# Nanobody swaps against a Corynebacterium FHA domain-containing protein

The target is an FHA domain-containing protein from Corynebacterium: MRATVEISSIDDVPEALRALTDREPSEWVALRAVDTTPGGKLRVYAGRLAGRHQPGPNGTLAAELRVAPGAQVTVWVESGHEHYVLAQSEGLRLDGTALERGQVGRIAAGHLAVTLRNTGEETGRALLFGRVS

The starting binder is a nanobody, numbered sequentially along its chain: QVQLQESGGGLVQAGGSLRLSCTYSGQTSSTDGFGWFRQAPGKERETVATIQWIYGYPQYADAVKGRFTISRDNAKDTVYLEMNSLKPEDTAVYYCASIRFDRDGVPEINWGQGTQVTVSS

Predicted complex (target, then binder):
Amino acid sequence: MRATVEISSIDDVPEALRALTDREPSEWVALRAVDTTPGGKLRVYAGRLAGRHQPGPNGTLAAELRVAPGAQVTVWVESGHEHYVLAQSEGLRLDGTALERGQVGRIAAGHLAVTLRNTGEETGRALLFGRVS
Amino acid sequence: QVQLQESGGGLVQAGGSLRLSCTYSGQTSSTDGFGWFRQAPGKERETVATIQWIYGYPQYADAVKGRFTISRDNAKDTVYLEMNSLKPEDTAVYYCASIRFDRDGVPEINWGQGTQVTVSS
Repeated sequence: MRATVEISSIDDVPEALRALTDREPSEWVALRAVDTTPGGKLRVYAGRLAGRHQPGPNGTLAAELRVAPGAQVTVWVESGHEHYVLAQSEGLRLDGTALERGQVGRIAAGHLAVTLRNTGEETGRALLFGRVS
Repeated sequence: QVQLQESGGGLVQAGGSLRLSCTYSGQTSSTDGFGWFRQAPGKERETVATIQWIYGYPQYADAVKGRFTISRDNAKDTVYLEMNSLKPEDTAVYYCASIRFDRDGVPEINWGQGTQVTVSS
């Protein structure tokens, strides 16, 4: 079932998670688009995602995503975690819900993946956070 | 259509190890990945581990990290779950599944029949 996205603000993301973006990130990892076009890439500040692992508090995730213009990517996540996606560019949709730049989409635990679509003409930029809920 | 056949379940003592196997066949071209799930009596089915089809990236539930390993052997068309340091709370029916995301990102899950794992104290 498609996730329900609750629109919130950066202040609703736990400060301890937000601070994780100050860490040294992993190398970039390619993300395949839903179709055969180039999709995007991600890198991890803390936790495990897409075959990358950076040290951090147990049960946490912080990552940066880039999504090519017009692309949609599916990011496999830990289903026991709740997730927050901060849009840093225009034109992003999280699981079908539009996010304005600066908005946060919150997704409760229970989902195997999140899907980010970039409807804009510039590279989409977002932060992804996760924690045990 | 993907067909799944699970094996390897059984009775094992706490602290022991067990390897589950899931042989897949049929139309795999639209499969995005595989997973192991479990359901204890009276509880909801929960995700244990997943593995992506193309990149082979694994993901684990917090409760099994460091103890369980998911892997895939393309030569044998098989997905494995290596379970170490087993605990009584790992007792459940374990299900293999193939996972496909449609164009809207909605998962379609194709379940195996399940195999019982019982961990005695």

All structures and outcomes here are computed predictions, not laboratory measurements.

1. Would Ile54Glu + Tyr57Thr + Asp104Ser tighten or loosen the grip of the incumbent (the best design so far) on the target? Result: Loosen it, the prediction says. In CDR2, Glu54 replaces packing against target Arg32 with a salt bridge, but small Thr57 only grazes target Ala50 and Gly51, where tyrosine covered both and Val29. In CDR3, Ser104 gives up a salt bridge to target Arg2. The lost contacts may outweigh the gains, though no single swap can be blamed.

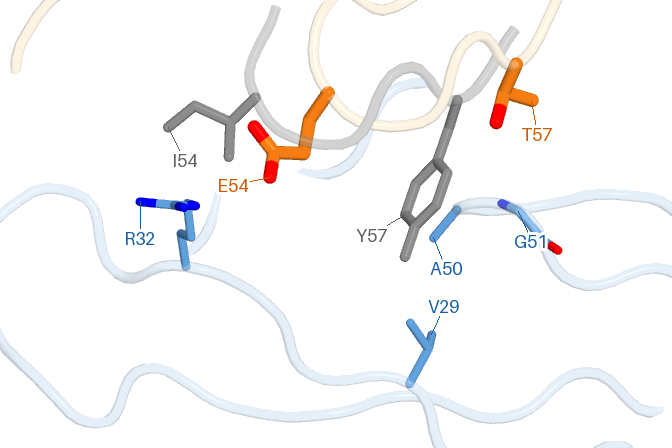
Tyr57Thr and Ile54Glu are shown with old side chains in gray, new ones in orange, and target Val29, Arg32, Ala50 and Gly51 in blue. The close-ups each come from a single predicted structure, whose polar contacts are dashed; the text goes by what most predictions agree on, which may be fewer bonds.

2. Is the Asp104Gly candidate a better binder than the incumbent? Result: No, they are predicted to be on par, so the incumbent stays. Glycine abandons the packing and salt bridge with target Arg2 and merely brushes Thr115. That charge pair seems dispensable, as pairs exposed to water often are.

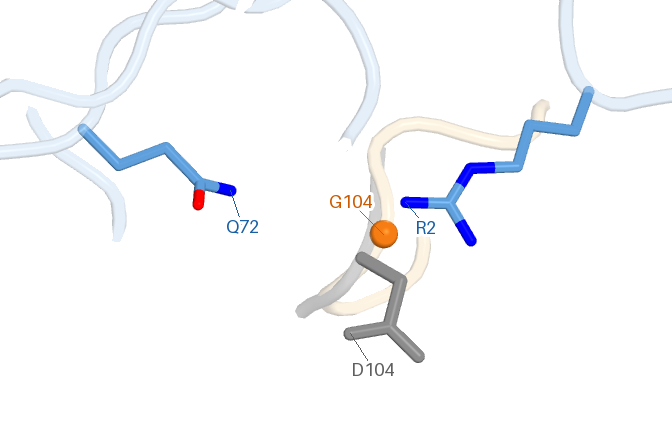
Asp104Gly is shown with target Arg2 and Gln72.

3. Does Ile54Glu + Tyr57Asn + Asp104Gly make the association less stable? Result: No, the modelled association becomes more stable, and this candidate becomes the incumbent. The binder shifts: Asn57 lies against target Arg48 and hydrogen-bonds to the Ala50 backbone, while Glu54 has no lasting contact. Binder Asp32, in CDR1, now pairs with target Arg32 and touches Trp76, although the framework loses its hold on target Ser79 and Leu112. Since Asp104Gly alone made little difference, the CDR2 swaps probably contribute.

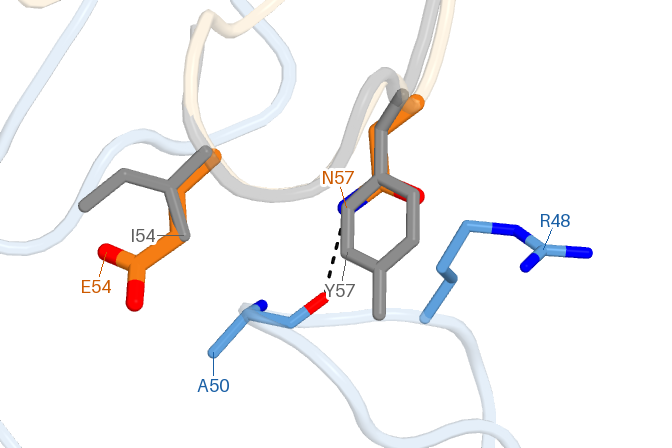
Tyr57Asn and Ile54Glu are shown with target Arg48 and Ala50, the old binder overlaid on the new pose.

4. Would Ile51Arg + Ile99Arg + Phe101His tighten or loosen the grip? Result: Loosen it greatly, by prediction, and no reliable complex emerges. In the incumbent, CDR3 residues Ile99 and Phe101 together cover target Thr74, Trp76, Leu112 and Ala113, while Ile51 in CDR2 only skims Trp76. Charged and polar groups are probably a poor match for this largely hydrophobic patch.

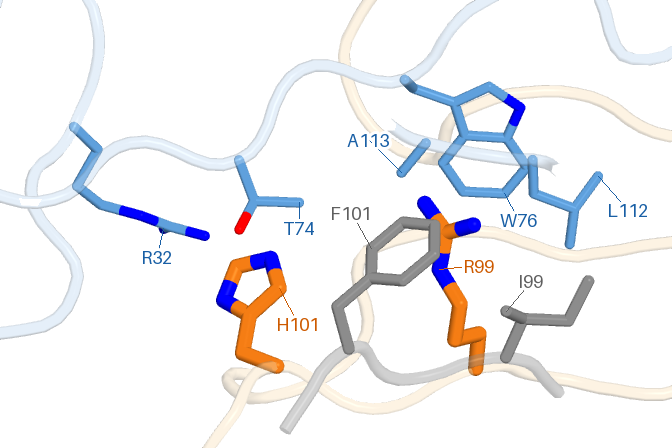
Phe101His and Ile99Arg are placed on the incumbent's pose, with target Arg32, Thr74, Trp76, Leu112 and Ala113.

5. Does Tyr55Lys give a better binder than the incumbent? Result: No, the two are expected to bind about equally, and the swap is not kept. This CDR2 position trades ring packing on target Ala50 and Gly51 for a hydrogen bond to the Ala30 backbone. As the binder moves, its Thr47 and Gln59 gain hydrogen bonds while its Asp32 and Asn57 lose contacts, apparently an even exchange.

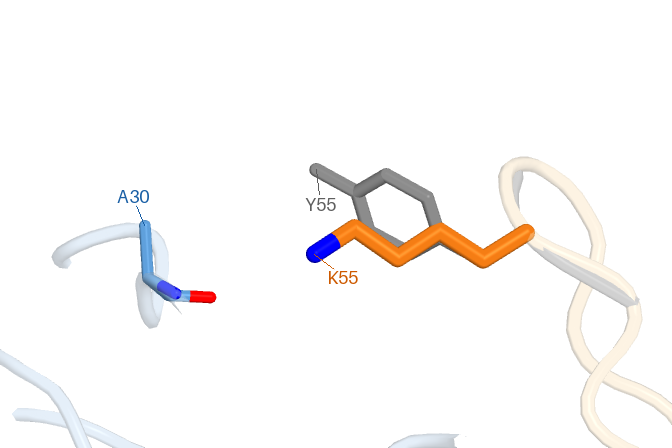
Tyr55Lys is shown with target Ala30, the old binder overlaid on the new pose.

6. Does Tyr55Phe + Ile99Thr + Phe101Arg destabilize the association? Result: Yes, the predicted association is far less stable, with no trustworthy placement of the binder. Position 55 has just tolerated a bigger change, so suspicion falls on CDR3. Threonine offers less nonpolar surface to target Trp76 and Leu112, and arginine brings a charge where a ring lay.

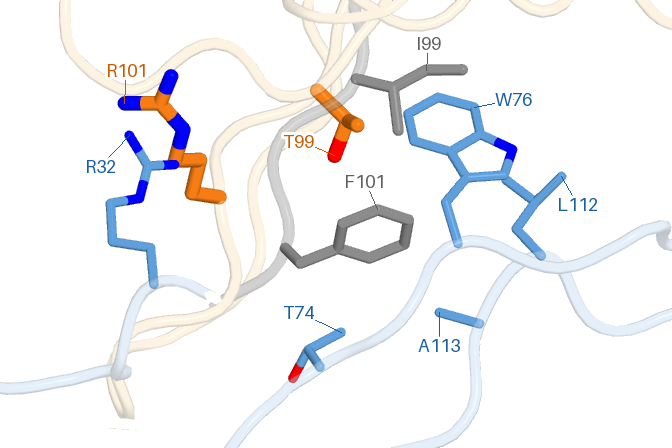
Phe101Arg and Ile99Thr are placed on the incumbent's pose, with target Arg32, Thr74, Trp76, Leu112 and Ala113.

7. Would Gln52Ile + Tyr55Leu + Gly104Asn tighten or loosen the grip? Result: The computed grip is much looser, and the binder finds no convincing position. In the incumbent, Gln52 in CDR2 rests on target Trp76, Tyr55 covers Ala50 and Gly51, and Gly104 hardly meets the target. Branched isoleucine may fit badly beside Trp76, but the contacts cannot settle the cause.

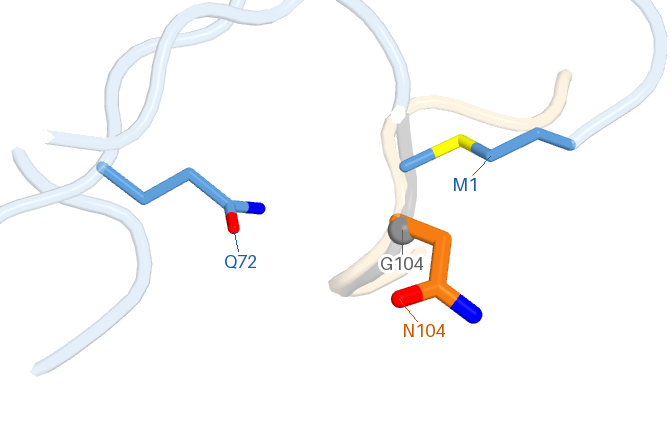
Gly104Asn is placed on the incumbent's pose, with target Met1 and Gln72.

8. Is the Asp32Val + Tyr55Thr + Pro107Ile candidate a better binder? Result: No, it is predicted to be far poorer, and its docking is uncertain. Valine cannot keep the salt bridge to target Arg32, and threonine removes the ring from Ala50 and Gly51. Pro107 lay against target Leu112 and may also have held CDR3 in shape. Any of these changes could matter.

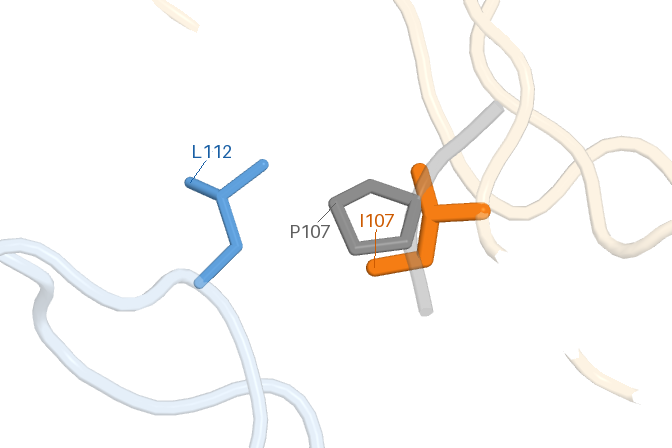
Pro107Ile is placed on the incumbent's pose, with target Leu112.

9. Does Val106Gln make the association less stable? Result: No, computed stability is about the same, and the incumbent stays. This CDR3 position still packs against target Met1 and Arg2, and glutamine adds hydrogen bonds to their backbone, while binder Asp32 loses its salt bridge. Hydrogen bonds at a chain end may earn little because water serves as well.

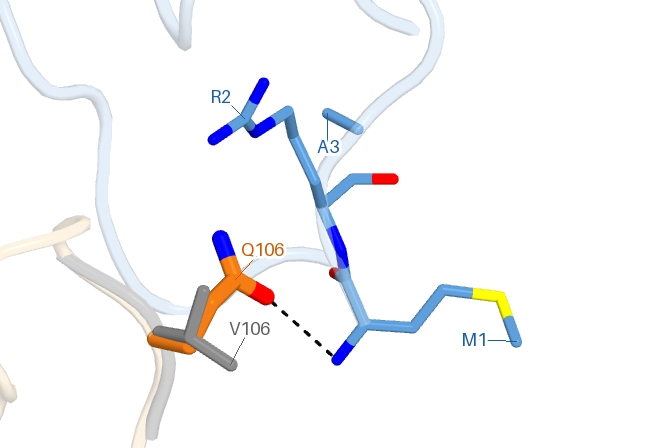
Val106Gln is shown with target Met1, Arg2 and Ala3.

10. Would Asp32Tyr + Asn57Tyr + Gly104Asp tighten or loosen the grip? Result: Loosen it sharply, in the model. Tyr32 lies on target Thr74 and Trp76 but cannot form a salt bridge with Arg32. Tyr57 keeps target Arg48 but loses the bond to Ala50, and Asp104 restores the pairing with Arg2. Binder Phe101 also slips off target Leu112, so the bulky ring at 32 may disturb the CDR3 packing.

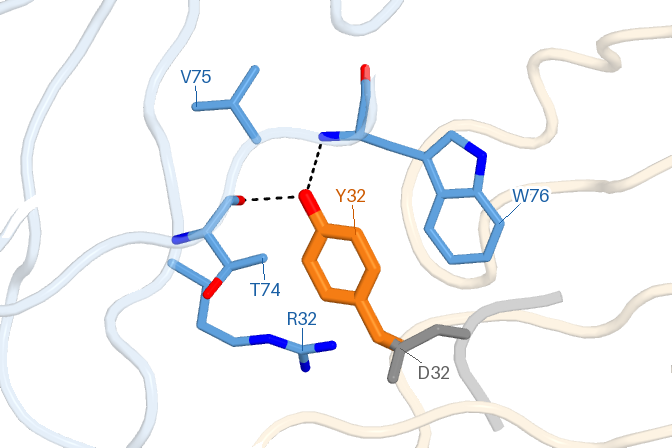
Asp32Tyr is shown with target Arg32, Thr74, Val75 and Trp76.

11. Does Gln59Leu give a better binder than the incumbent? Result: Yes, it is the better binder by prediction and takes over as incumbent. Glutamine at this CDR2 position hydrogen-bonded to target Val77 and Ser79, whereas leucine nestles against Arg48, Trp76, Val77 and Glu78. The binder shifts, bringing framework Phe37 back to target Leu112, Thr47 to Ser79, and Glu54 to Arg32, while its Asp32 and Tyr55 lose contacts. This lone swap earns the credit, probably because burying nonpolar surface here pays more than the hydrogen bonds did.

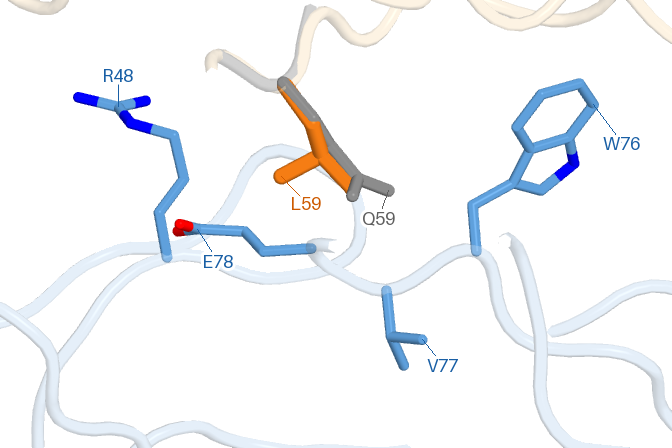
Gln59Leu is shown with target Arg48, Trp76, Val77 and Glu78, the old binder overlaid on the new pose.

12. Does Asn57Ile + Arg103Ser + Val106Lys make the association less stable? Result: Yes, it is predicted to become less stable. Ile57 touches target Ala50 but loses the hydrogen bond and Gly51. In CDR3, Ser103 keeps the backbone bond to target Gln72, while Lys106 leaves Met1 and Arg2, perhaps repelled by the arginine. Binder Glu54 and Leu59 also lose contacts, so the cost may be shared.

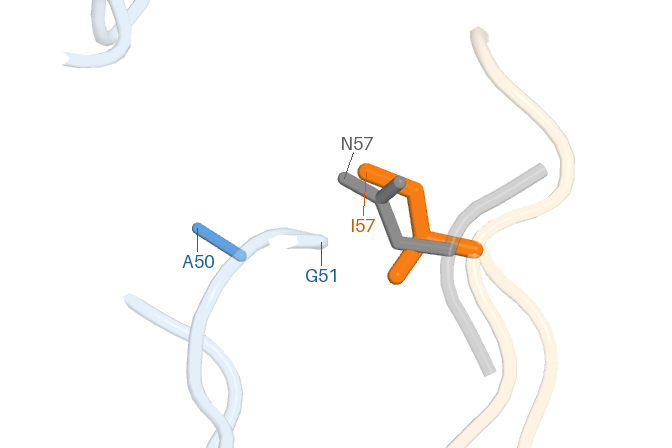
Asn57Ile is shown with target Ala50 and Gly51.

13. Would Asn57Thr + Phe101Trp + Ile109Pro tighten or loosen the grip? Result: A far looser grip is expected. Thr57 moves its hydrogen bond to target Gly51, and Trp101 keeps phenylalanine's partners while adding Leu112. However, Pro109 in CDR3 loses isoleucine's faint touch on target Leu112, binder Ile99 loses that residue too, and framework Asp62 parts from target His81. Proline or the larger ring may distort CDR3.

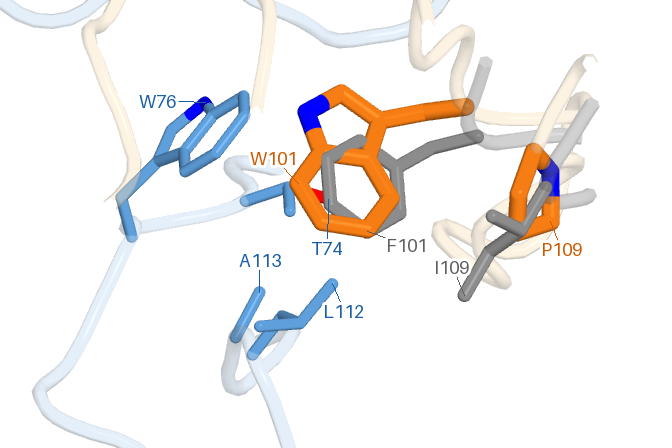
Phe101Trp and Ile109Pro are shown with target Thr74, Trp76, Leu112 and Ala113.

14. Is the Leu59Ile + Phe101Leu + Gly105Asn candidate a better binder? Result: No, it is modelled as a much poorer one. Ile59 no longer reaches target Arg48, and binder Asn57 loses its bond to Ala50. Leu101 keeps the same partners, while Asn105 in CDR3 gains contacts with target Asp95 and Thr115. These modest changes do not explain so large a drop, though the loop may need glycine's flexibility or phenylalanine's flat ring.

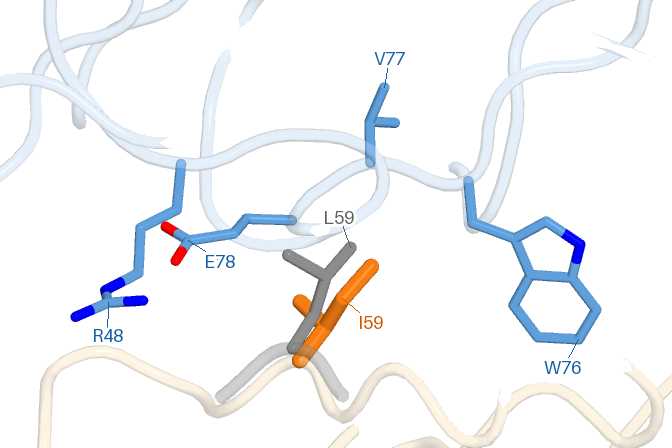
Leu59Ile is shown with target Arg48, Trp76, Val77 and Glu78.

15. Does Glu54Asp + Leu59Ala + Gly105Lys destabilize the association? Result: Yes, severely in the prediction, which yields no dependable binding arrangement. Alanine is probably too small to fill leucine's place beside target Trp76, and aspartate shortens the reach toward Arg32. Lysine also adds bulk where glycine sat close to target Gln72, Thr74 and Thr115. The three effects cannot be separated.

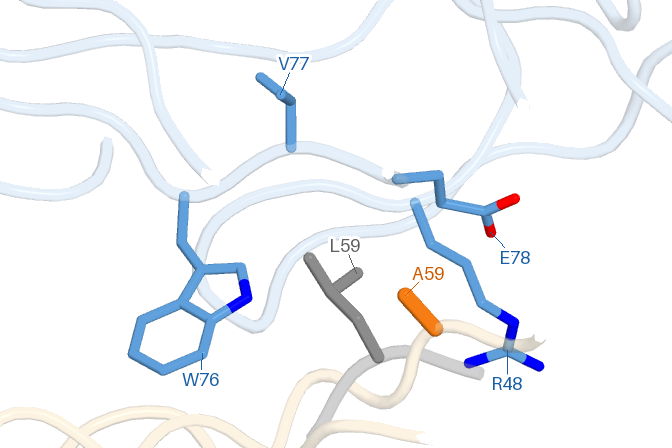
Leu59Ala is placed among target Arg48, Trp76, Val77 and Glu78.

16. Would Tyr55Asn + Asn57Tyr + Ile109Leu tighten or loosen the grip? Result: Tighten it, the model predicts, and this candidate becomes the incumbent. Position 55 has no stable contact before or after. Tyr57 gives up the backbone hydrogen bond and lays its ring on target Ala50 and Gly51, while Leu109 packs against Leu112, which isoleucine only grazed. Better nonpolar packing is a plausible cause. Asn57Tyr also appeared in candidate 10, so its companion swaps or the pose seem to matter.

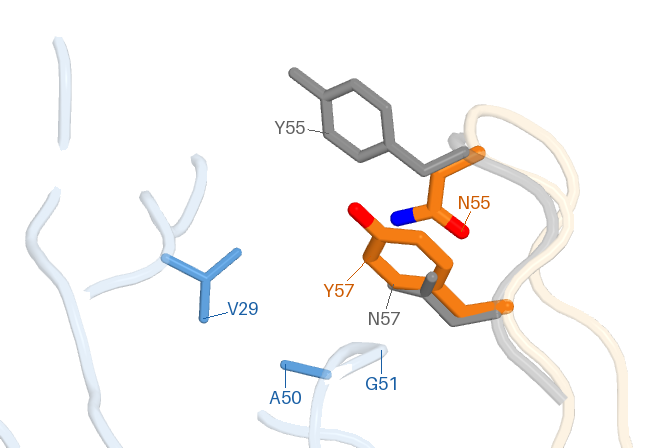
Asn57Tyr and Tyr55Asn are shown with target Val29, Ala50 and Gly51.

Candidate 16 is the best design overall, with a confidently modelled interface and far better predicted binding than the start. It carries Ile54Glu + Tyr55Asn + Gln59Leu + Asp104Gly + Ile109Leu, with position 57 back at its original tyrosine.

Its sequence is: QVQLQESGGGLVQAGGSLRLSCTYSGQTSSTDGFGWFRQAPGKERETVATIQWENGYPLYADAVKGRFTISRDNAKDTVYLEMNSLKPEDTAVYYCASIRFDRGGVPELNWGQGTQVTVSS

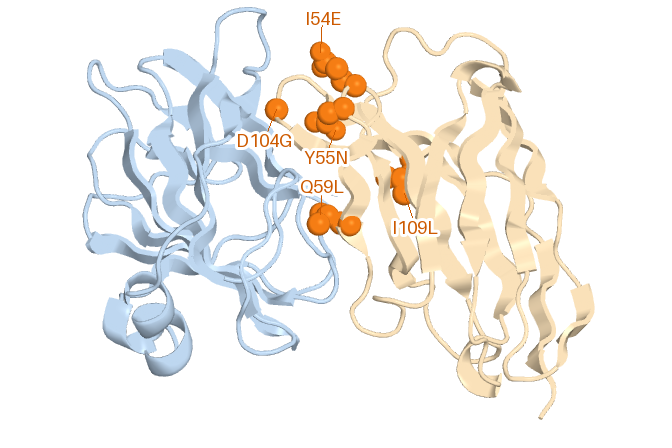
The final complex shows the target in pale blue, the binder in pale orange, and side chains that differ from the start as orange spheres.

The predictions favor a binder that covers target Trp76 and Leu112 with well-fitted, mostly nonpolar side chains. Binder Thr50, Gln52, Leu59, Ile99 and Phe101 surround Trp76, while Phe37, Thr47, Ile99 and Leu109 meet Leu112. Leucine at 59 has the clearest support, being the only swap that improved the prediction on its own. At the margins, tyrosine or asparagine at 57 can serve target Ala50 and Gly51, and valine or glutamine at 106 suits Met1 and Arg2.

Polar contacts complete the modelled interface: binder Thr47 with target Ser79, Asp62 with His81, Lys65 with Glu78, and Arg103 with Asp35 and Gln72. The salt bridge from binder position 104 appears optional, as does a ring at 55.

The predictions discourage polar or charged replacements at binder positions 99 and 101, and indeed every replacement tried for Phe101. They also weigh against isoleucine or alanine at 59, replacing Asp32 or Gly105, lysine at 106 and proline at 109. Each of these came with other swaps, so they are cautions rather than isolated causes.